# Substitutions in a nanobody against an antibiotic biosynthesis monooxygenase

The starting design was a 124-residue nanobody (VHH) modelled against an antibiotic biosynthesis monooxygenase from Acidobacteriota.

Target sequence: MCKKDTTQLVCIAEFFALNGKEQELLAVLHSLMGPTHKEPGCLRYELNQDCDDPRRITFVEKWKDRDAFDQHCATSYIKNFFDHVRPTFVERFEVKLYWEVLS

Starting design: DVQLVESGGGLVQPGGSLRLSCAYSGSIYRVYRIDWYRQAPGKERELVAGIDFGSTNYADSTNYADSVKGRFTISRDSAKNTVYLQMNSLKPEDTAVYYCNAELRSEHYLAYYWGQGTQVTVSS

Structure prediction before any mutation:
């Protein structure tokens, strides 16, 4: 069994941009990196664009624990993104949480 | 694997009414919220009305854009997994494609999905 009971969380957040909004979405998501890296519970926060489909953009994230992830989601800049920015630029969004399988 | 099916759009004269439906099905994840947005030609999508039904301790929570308050009503039929937008006193400026947006989640999952849209045309 590869799953372990750990406090650290991995988050994979996938955004699919509305057609023609790829560059604007990428810029807005990039702007979240600075504030997020300053959060004490942020262990990893990496923005990626699919090599073939510029509309597909991901964050690969790691958080100290669930409370750190919840605190991130409650920040003003994340709330503002989802409430006011996402509808303009994002066709669909999915995030899933994982426990890291340590070697 | 969630399906969102909008219906109820059409052509209507100013002052008329339409009821839009957003039926949701097919996901193991619970739908927590449905929003209606609209997009007129050449404009960005804008929020029209929303209904949050994720709280088990409270009645559904609704919100409306200022431009539709008093004319539009959002409601839910939980038995049918359907959210309705009742649109009264329609105006030419209400002409748009109307989309529902669903928030799905579980303890370790969050997703937002759009429906395909339904056209509302208010011709004067």
């Amino acid at each position: 069994m590869c799953k372990k009971d750990t406090t650290q969380l991995v988050c994979i957040a996938e955004f699919f941009a509305l057609n023609g909004k790829e560059q604007e979405l990428l810029a807005v998501l990039h702007s979240l990196m600075g504030p997020t890296h300053k959060e004490p519970g942020c262990l990893r926060y990496e923005l990626n664009q699919d090599c073939d489909d510029p509309r597909r953009i991901t964050f690969v994230e790691k958080w100290k624990d669930r409370d750190a992830f919840d605190q991130h989601c409650a920040t003003s800049y994340i709330k503002n993104f989802f409430d006011h920015v996402r509808p303009t630029f994002v066709e669909r969004f999915e995030v899933k949480l994982y426990w890291e399988v340590l070697s | 694997d969630v399906q969102l099916v909008e219906s109820g759009g059409g052509l209507v004269q100013p002052g008329g009414s339409l009821r839009l439906s957003c039926a949701y099905s097919g996901s193991i994840y619970r739908v927590y919220r449905i929003d209606w947005y609209r997009q007129a030609p050449g404009k960005e999508r804008e929020l029209v009305a929303g209904i949050d039904f994720g709280s088990t301790n409270y009645a559904d929570s609704t919100n409306y854009a200022d431009s539709v308050k008093g004319r539009f009503t959002i409601s839910r039929d939980s038995a049918k997994n359907t959210v309705y937008l009742q649109m009264n006193s329609l105006k030419p400026e209400d002409t748009a494609v109307y989309y529902c947006n669903a928030e799905l989640r579980s303890e370790h999952y969050l997703a937002y999905y759009w429906g395909q849209g339904t056209q509302v045309t208010v011709s004067s």

Nothing was assayed; all structures and effects on binding were predicted by a model. Positions are numbered sequentially along each chain, not by an antibody scheme.

The binder's CDR3 lay along a target strand, with H108, L110 and Y112 making backbone hydrogen bonds to target L97, V95 and F93, respectively. Binder L110 and Y112 covered a hydrophobic patch of target F82, F93 and V95, while binder Y109 and A111 faced the charged surface formed by target E94 and K96. From the framework, Y37, E44 and W114 met the target stretch from P87 to E91.

Each step modified the parent sequence, meaning the best design up to that point.

## Step 1: N to W at position 101, E to Q at 107, Y to D at 109

Binder N101 hydrogen-bonded to target R66's neighbour at the site, R86, and E107 had a backbone hydrogen bond with target R66. Binder Y109 bonded to target E94 and rested on K96. Swapped into the parent sequence, these substitutions severely impaired predicted binding. No reliable pose emerged, and the damage could not be assigned to any one change.

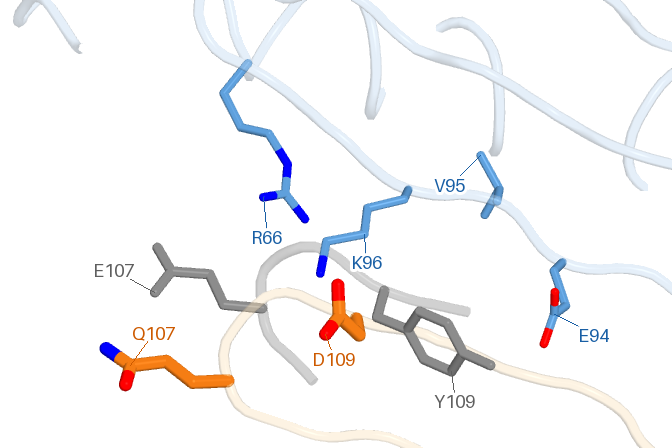
Positions 109 (Y to D) and 107 (E to Q) on the parent's pose, with old side chains gray, new ones orange, and target R66, E94, V95 and K96 blue. Here and below, any dashes link polar atoms that lie close in one sampled model; a bond that most other predictions lack is treated as absent in the text.

## Step 2: A to N at position 111

Binder A111 sat against target E94. The computed outcome for asparagine was strongly negative for binding. The complex could not be placed with confidence; perhaps the larger, polar side chain fitted poorly with these neighbours.

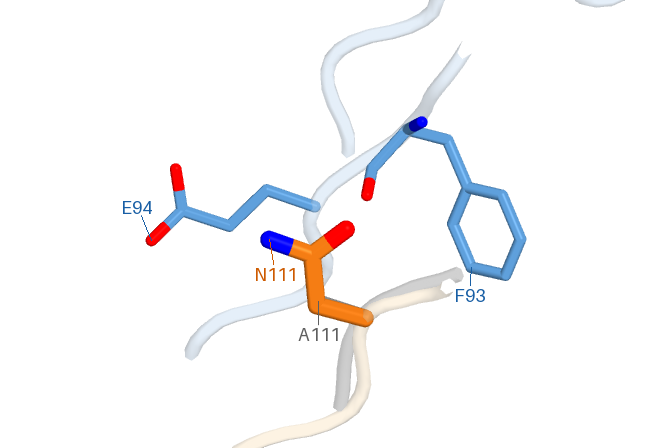
A to N at position 111, beside target F93 and E94.

## Step 3: D to N at position 52

D52, in CDR2, had no persistent target contact. The binder bearing asparagine was predicted to engage the target about as tightly as the parent, which was kept. N52 found no partner either, so the charge probably mattered little in this pose.

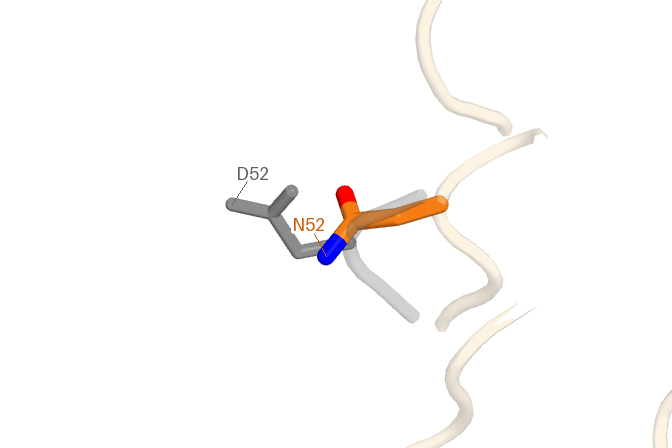
D to N at position 52, with no target residue close enough to draw.

## Step 4: L to P at position 110

Binder L110 touched target F93 and V95 and paired with the V95 backbone. Bearing proline, the binder was predicted to bind far less strongly. Its pose became uncertain. Proline lacks an amide hydrogen and restricts the backbone, which likely disrupted strand pairing.

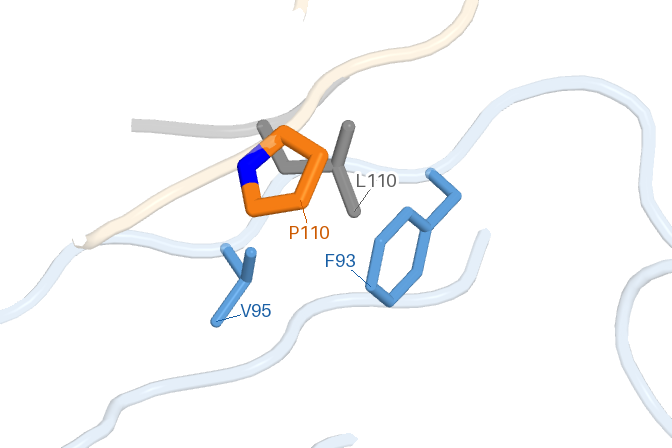
L to P at position 110 on the parent's pose, with target F93 and V95.

## Step 5: Y to N at position 109

Binder Y109 reached both target E94 and K96. Introduced into the parent sequence, asparagine produced a large loss in predicted binding. No dependable complex remained, and the short amide presumably could not replace the ring's reach and packing surface.

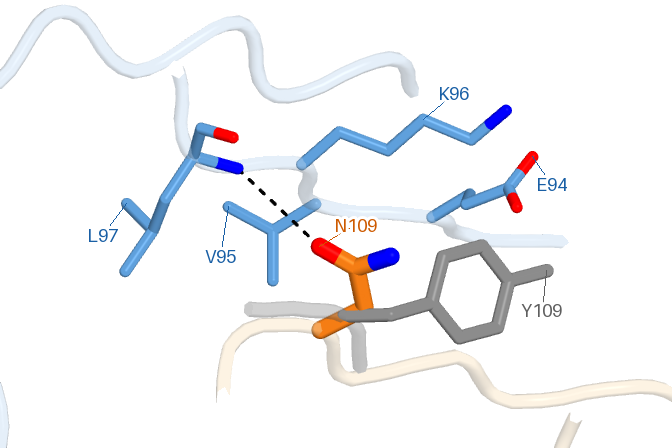
Y to N at position 109, beside target E94 through L97.

## Step 6: L to T at position 110, Y to V at 112

Binder L110 lay on target F93 and V95, and Y112 on target F82, R86 and F93. Swapping in the pair scarcely altered predicted binding, and the parent stayed. Both new residues kept their backbone bonds but packed only against F93, and the framework lost contacts with target P87 and V90. Threonine and valine favor strands, which may have offset the lost packing.

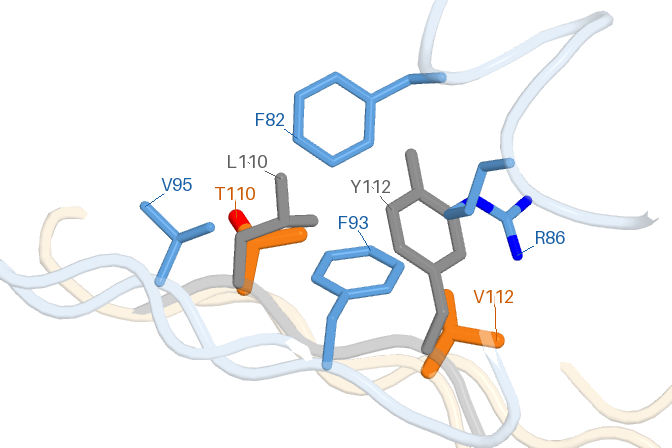
Positions 110 (L to T) and 112 (Y to V), with target F82, R86, F93 and V95.

## Step 7: L to W at position 110, Y to F at 112

Binder L110 and Y112 shared the patch around target F93. The computed outcome was positive for binding, and this variant became the parent sequence. W110 kept leucine's contacts and added target F82, while F112 kept tyrosine's. Fuller coverage of the patch was a likely reason, although neither substitution was tested alone.

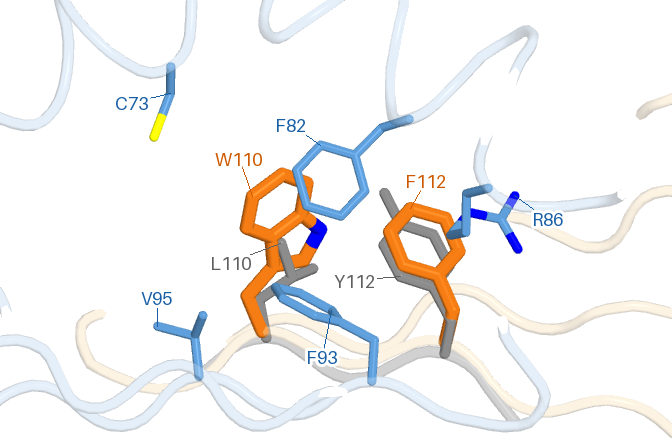
Positions 110 (L to W) and 112 (Y to F), with target C73, F82, R86, F93 and V95.

## Step 8: Y to D at position 29

Y29, in CDR1, only grazed target K96. With aspartate there, the modelled binder engaged the target more tightly, and the substitution was carried forward. D29 made no lasting contact, and binder R30 now approached the similarly charged target K96, so the contacts did not explain the gain.

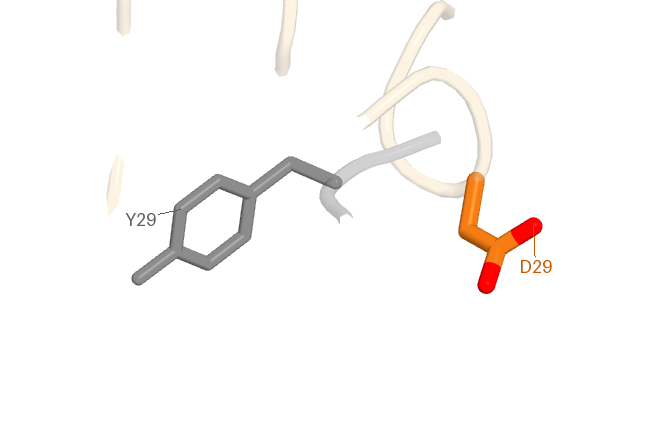
Y to D at position 29, with the earlier binder laid onto the new pose and no target residue in range.

## Step 9: N to D at position 101, Y to D at 109, F to Y at 112

Binder N101 brushed target R86, Y109 bonded to target E94, and F112 covered target F82, R86 and F93. Bearing these substitutions, the binder was predicted to bind much less strongly. D109 formed a salt bridge with target K96, D101 remained marginal, and Y112 lacked the F82 contact. Placing an acid near E94 may have cost more than the bridge returned.

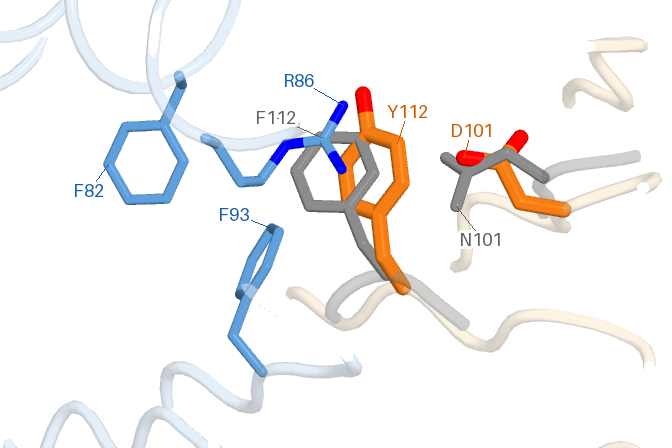
Positions 112 (F to Y) and 101 (N to D), with target F82, R86 and F93.

## Step 10: Y to R at position 109, W to N at 110, F to I at 112

Binder Y109 contacted target E94, while W110 and F112 both met target F82 and F93. Together, the substitutions produced a large loss in computed binding. No trustworthy pose was found, plausibly because three aromatic surfaces had been removed at once.

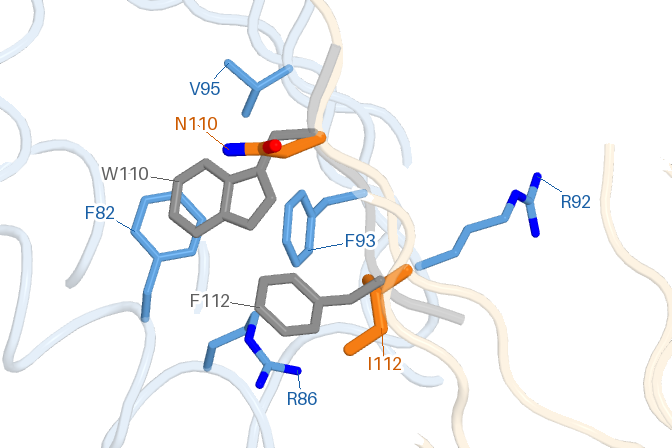
Positions 112 (F to I) and 110 (W to N), with target F82, R86, R92, F93 and V95.

## Step 11: Y to L at position 109

Binder Y109 both leaned on and hydrogen-bonded to target E94. Swapped into the parent sequence, leucine impaired predicted binding. L109 lay against target E94 and K96, but in this setting packing apparently did not repay the lost hydrogen bond.

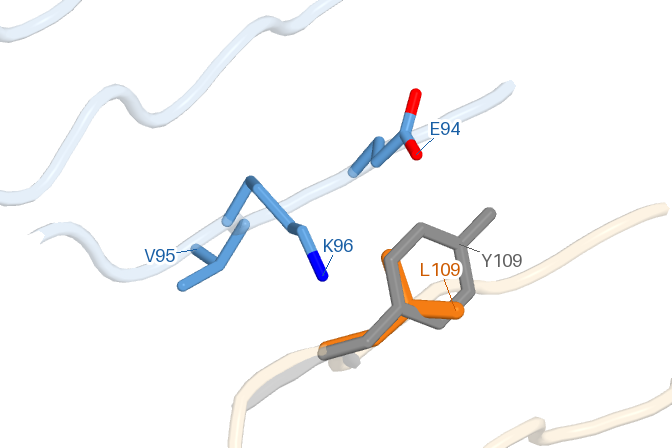
Y to L at position 109, beside target E94, V95 and K96.

## Step 12: H to Q at position 108, F to M at 112, Y to K at 113

Binder H108 touched target L97 and W99, F112 covered target F82, R86 and F93, and Y113 rested on target R92. The computed outcome was negative for binding. Q108 lost W99, M112 traded F82 and R86 for R92, and K113 had no regular partner. Framework contacts with target P87 and V90 also disappeared. Strand pairing survived, suggesting that thinner packing was responsible.

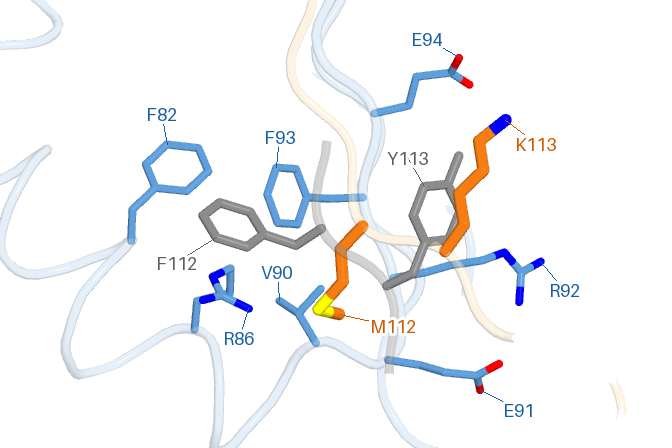
Positions 112 (F to M) and 113 (Y to K), with target F82, R86 and V90 through E94.

## Step 13: E to D at position 107, A to L at 111

Binder E107 had a backbone hydrogen bond with target R66, and A111 touched target E94. The variant was predicted to engage the target less tightly than the parent. D107 kept its bond, and L111 spanned target E94 and K96. Binder Y113 took over Y109's contacts with E94, so the leucine may have crowded Y109 aside.

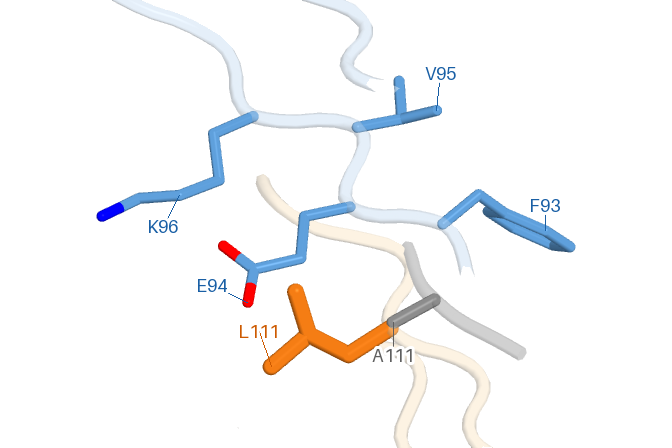
A to L at position 111, beside target F93 through K96.

## Step 14: N to K at position 101, Y to F at 109, A to K at 111

Binder N101 lightly touched target R86, while Y109 and A111 met target E94. Bearing all three substitutions, the modelled binder bound far less strongly. It had no well-defined pose. Repulsion between the lysines and target R86 and K96 was one possible cause, and loss of the tyrosine hydroxyl another.

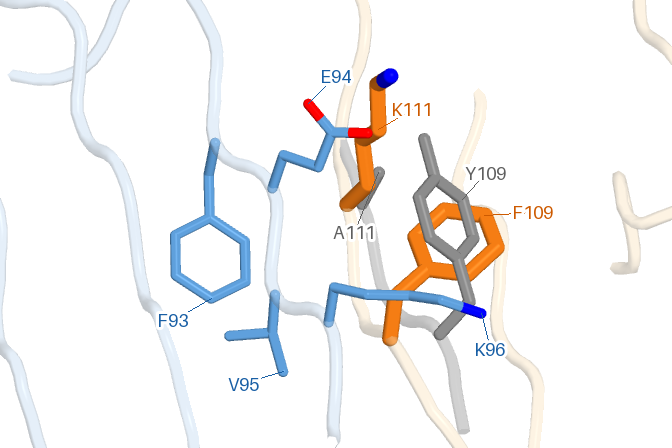
Positions 109 (Y to F) and 111 (A to K) on the parent's pose, with target F93 through K96.

## Step 15: F to L at position 112

Binder F112 lay across target F82, R86 and F93. Introduced alone, leucine produced a loss in predicted binding. L112 retained only the packing and backbone bond with F93, and the framework lost contacts with target P87 and V90. In this pose, leucine probably filled the site less well.

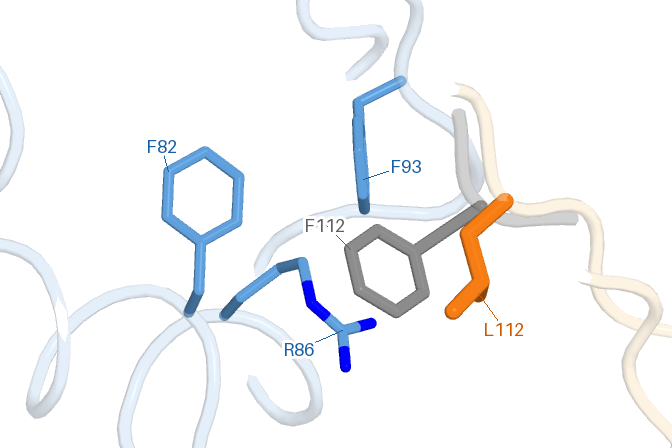
F to L at position 112, with target F82, R86 and F93.

## Step 16: D to Y at position 29, W to R at 110, F to I at 112

Binder D29 had no consistent partner, whereas W110 and F112 covered target F82 and F93. Swapped in together, the substitutions greatly impaired modelled binding. The placement was unreliable. A charged arginine on the hydrophobic patch was a plausible cause, though it was not isolated.

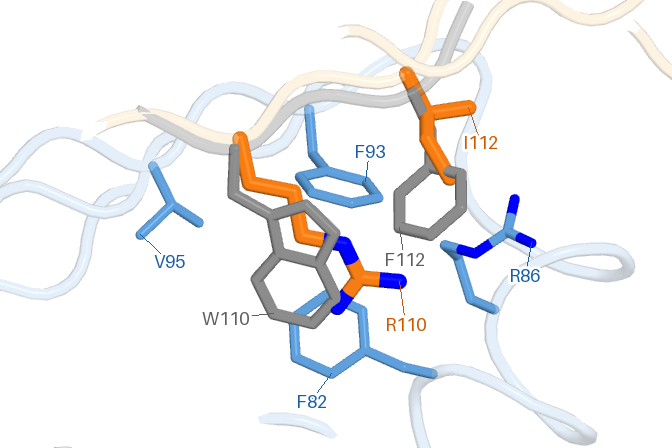
Positions 112 (F to I) and 110 (W to R), with target F82, R86, F93 and V95.

## Step 17: A to N at position 111

Binder A111, now between W110 and F112, still sat against target E94. The computed outcome was strongly negative for binding, as in step 2. N111 bonded to the backbone of target F93, but binder Y109 lost its hydrogen bond to E94. The asparagine and tyrosine may have competed for room there.

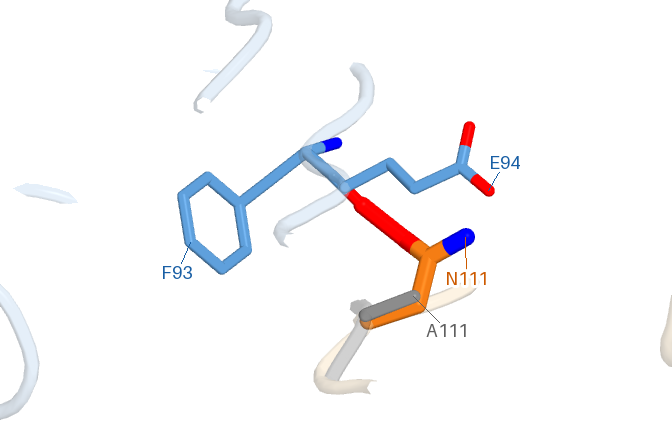
A to N at position 111, with target F93 and E94.

## Step 18: Y to L at position 109, A to N at 111, F to L at 112

Binder Y109 and A111 contacted target E94, and F112 packed against target F82, R86 and F93 while pairing with the F93 backbone. The binder bearing all three substitutions was predicted to engage the target far more tightly, and it became the parent sequence.

The pose shifted. L109 lay on target E94 and K96, N111 only skimmed target F93 and E94, and L112 met target R86, R92 and F93 without the backbone bond. Binder W114 lost target P87 and V90, but CDR1 joined the interface: D35 formed a salt bridge with target R86, and R33, although near that same positive charge, bonded to the backbone of target D83.

Each substitution alone had weakened predicted binding in the same parent (steps 11, 15 and 17). Together they probably allowed an arrangement that none could reach separately.

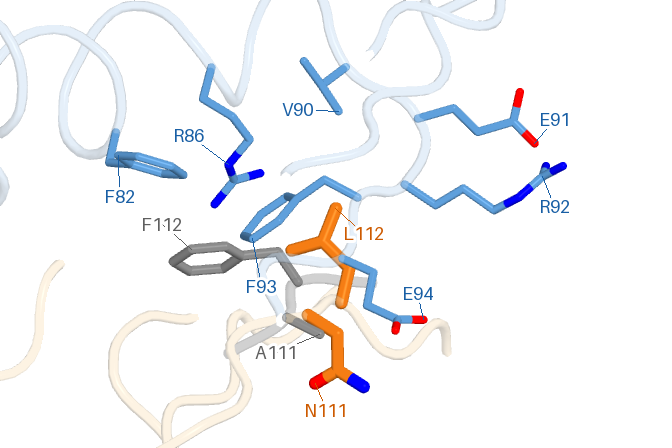
Positions 112 (F to L) and 111 (A to N), with target F82, R86 and V90 through E94.

## Step 19: D to N at position 52

Binder D52 now lay close to another acid, target D83. Bearing asparagine, the binder was predicted to bind more strongly, and the substitution was kept. N52 hydrogen-bonded to D83, and binder Y32 settled against that residue too. The substitution that had been neutral in step 3 likely helped here because the new pose had created a repulsion for it to remove.

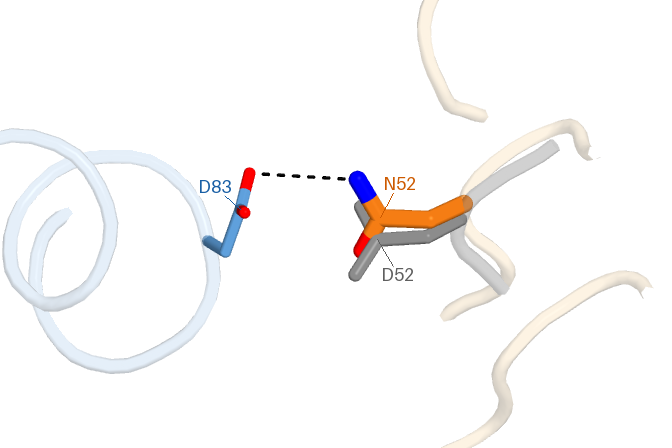
D to N at position 52, beside target D83.

## The final design

The best design came from step 19, and its predicted binding was far better than that of the start.

Final sequence: DVQLVESGGGLVQPGGSLRLSCAYSGSIDRVYRIDWYRQAPGKERELVAGINFGSTNYADSTNYADSVKGRFTISRDSAKNTVYLQMNSLKPEDTAVYYCNAELRSEHLWNLYWGQGTQVTVSS

It carried Y to D at position 29, D to N at 52, Y to L at 109, L to W at 110, A to N at 111 and Y to L at 112. Its interface was modelled with confidence.

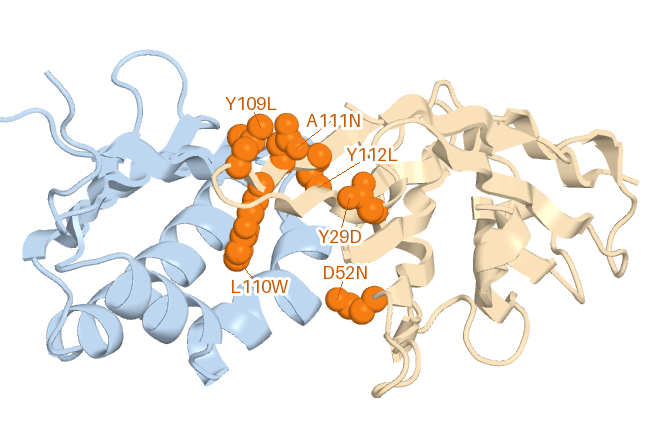
The whole final complex, with the target pale blue, the binder pale orange and side chains that differ from the start as orange spheres.

## What this target wants from a binder

The predictions favored a CDR3 paired with the target strand, with the backbones of binder positions 108 and 110 bonded to target L97 and V95. A large hydrophobic side chain suited position 110, where tryptophan finally covered target C73, F82, F93 and V95. Framework Y37 and L47 supported the interface at target P87, E44 at target N19, and W114 at target E91.

Binder positions 109, 111 and 112 were favored as a set: tyrosine, alanine and an aromatic ring in the original pose, or, better still, leucine, asparagine and leucine in the shifted one. The shifted pose also favored complementary polar groups, with acidic binder D35 and E103 bridging to target R86, and neutral N52 and Y32 hydrogen-bonding to target D83. Aspartate was preferred at binder position 29, for no evident structural reason.

The predictions argued against proline in the paired strand, an acid facing target D83, and the lone substitutions tried at 109, 111 and 112. Variants with charged residues at 109, 110 or 111 also fared badly, although all carried other changes. A side chain's predicted value depended on its neighbours and on the pose, so substitutions set aside earlier were worth revisiting in combination or after the binder had moved.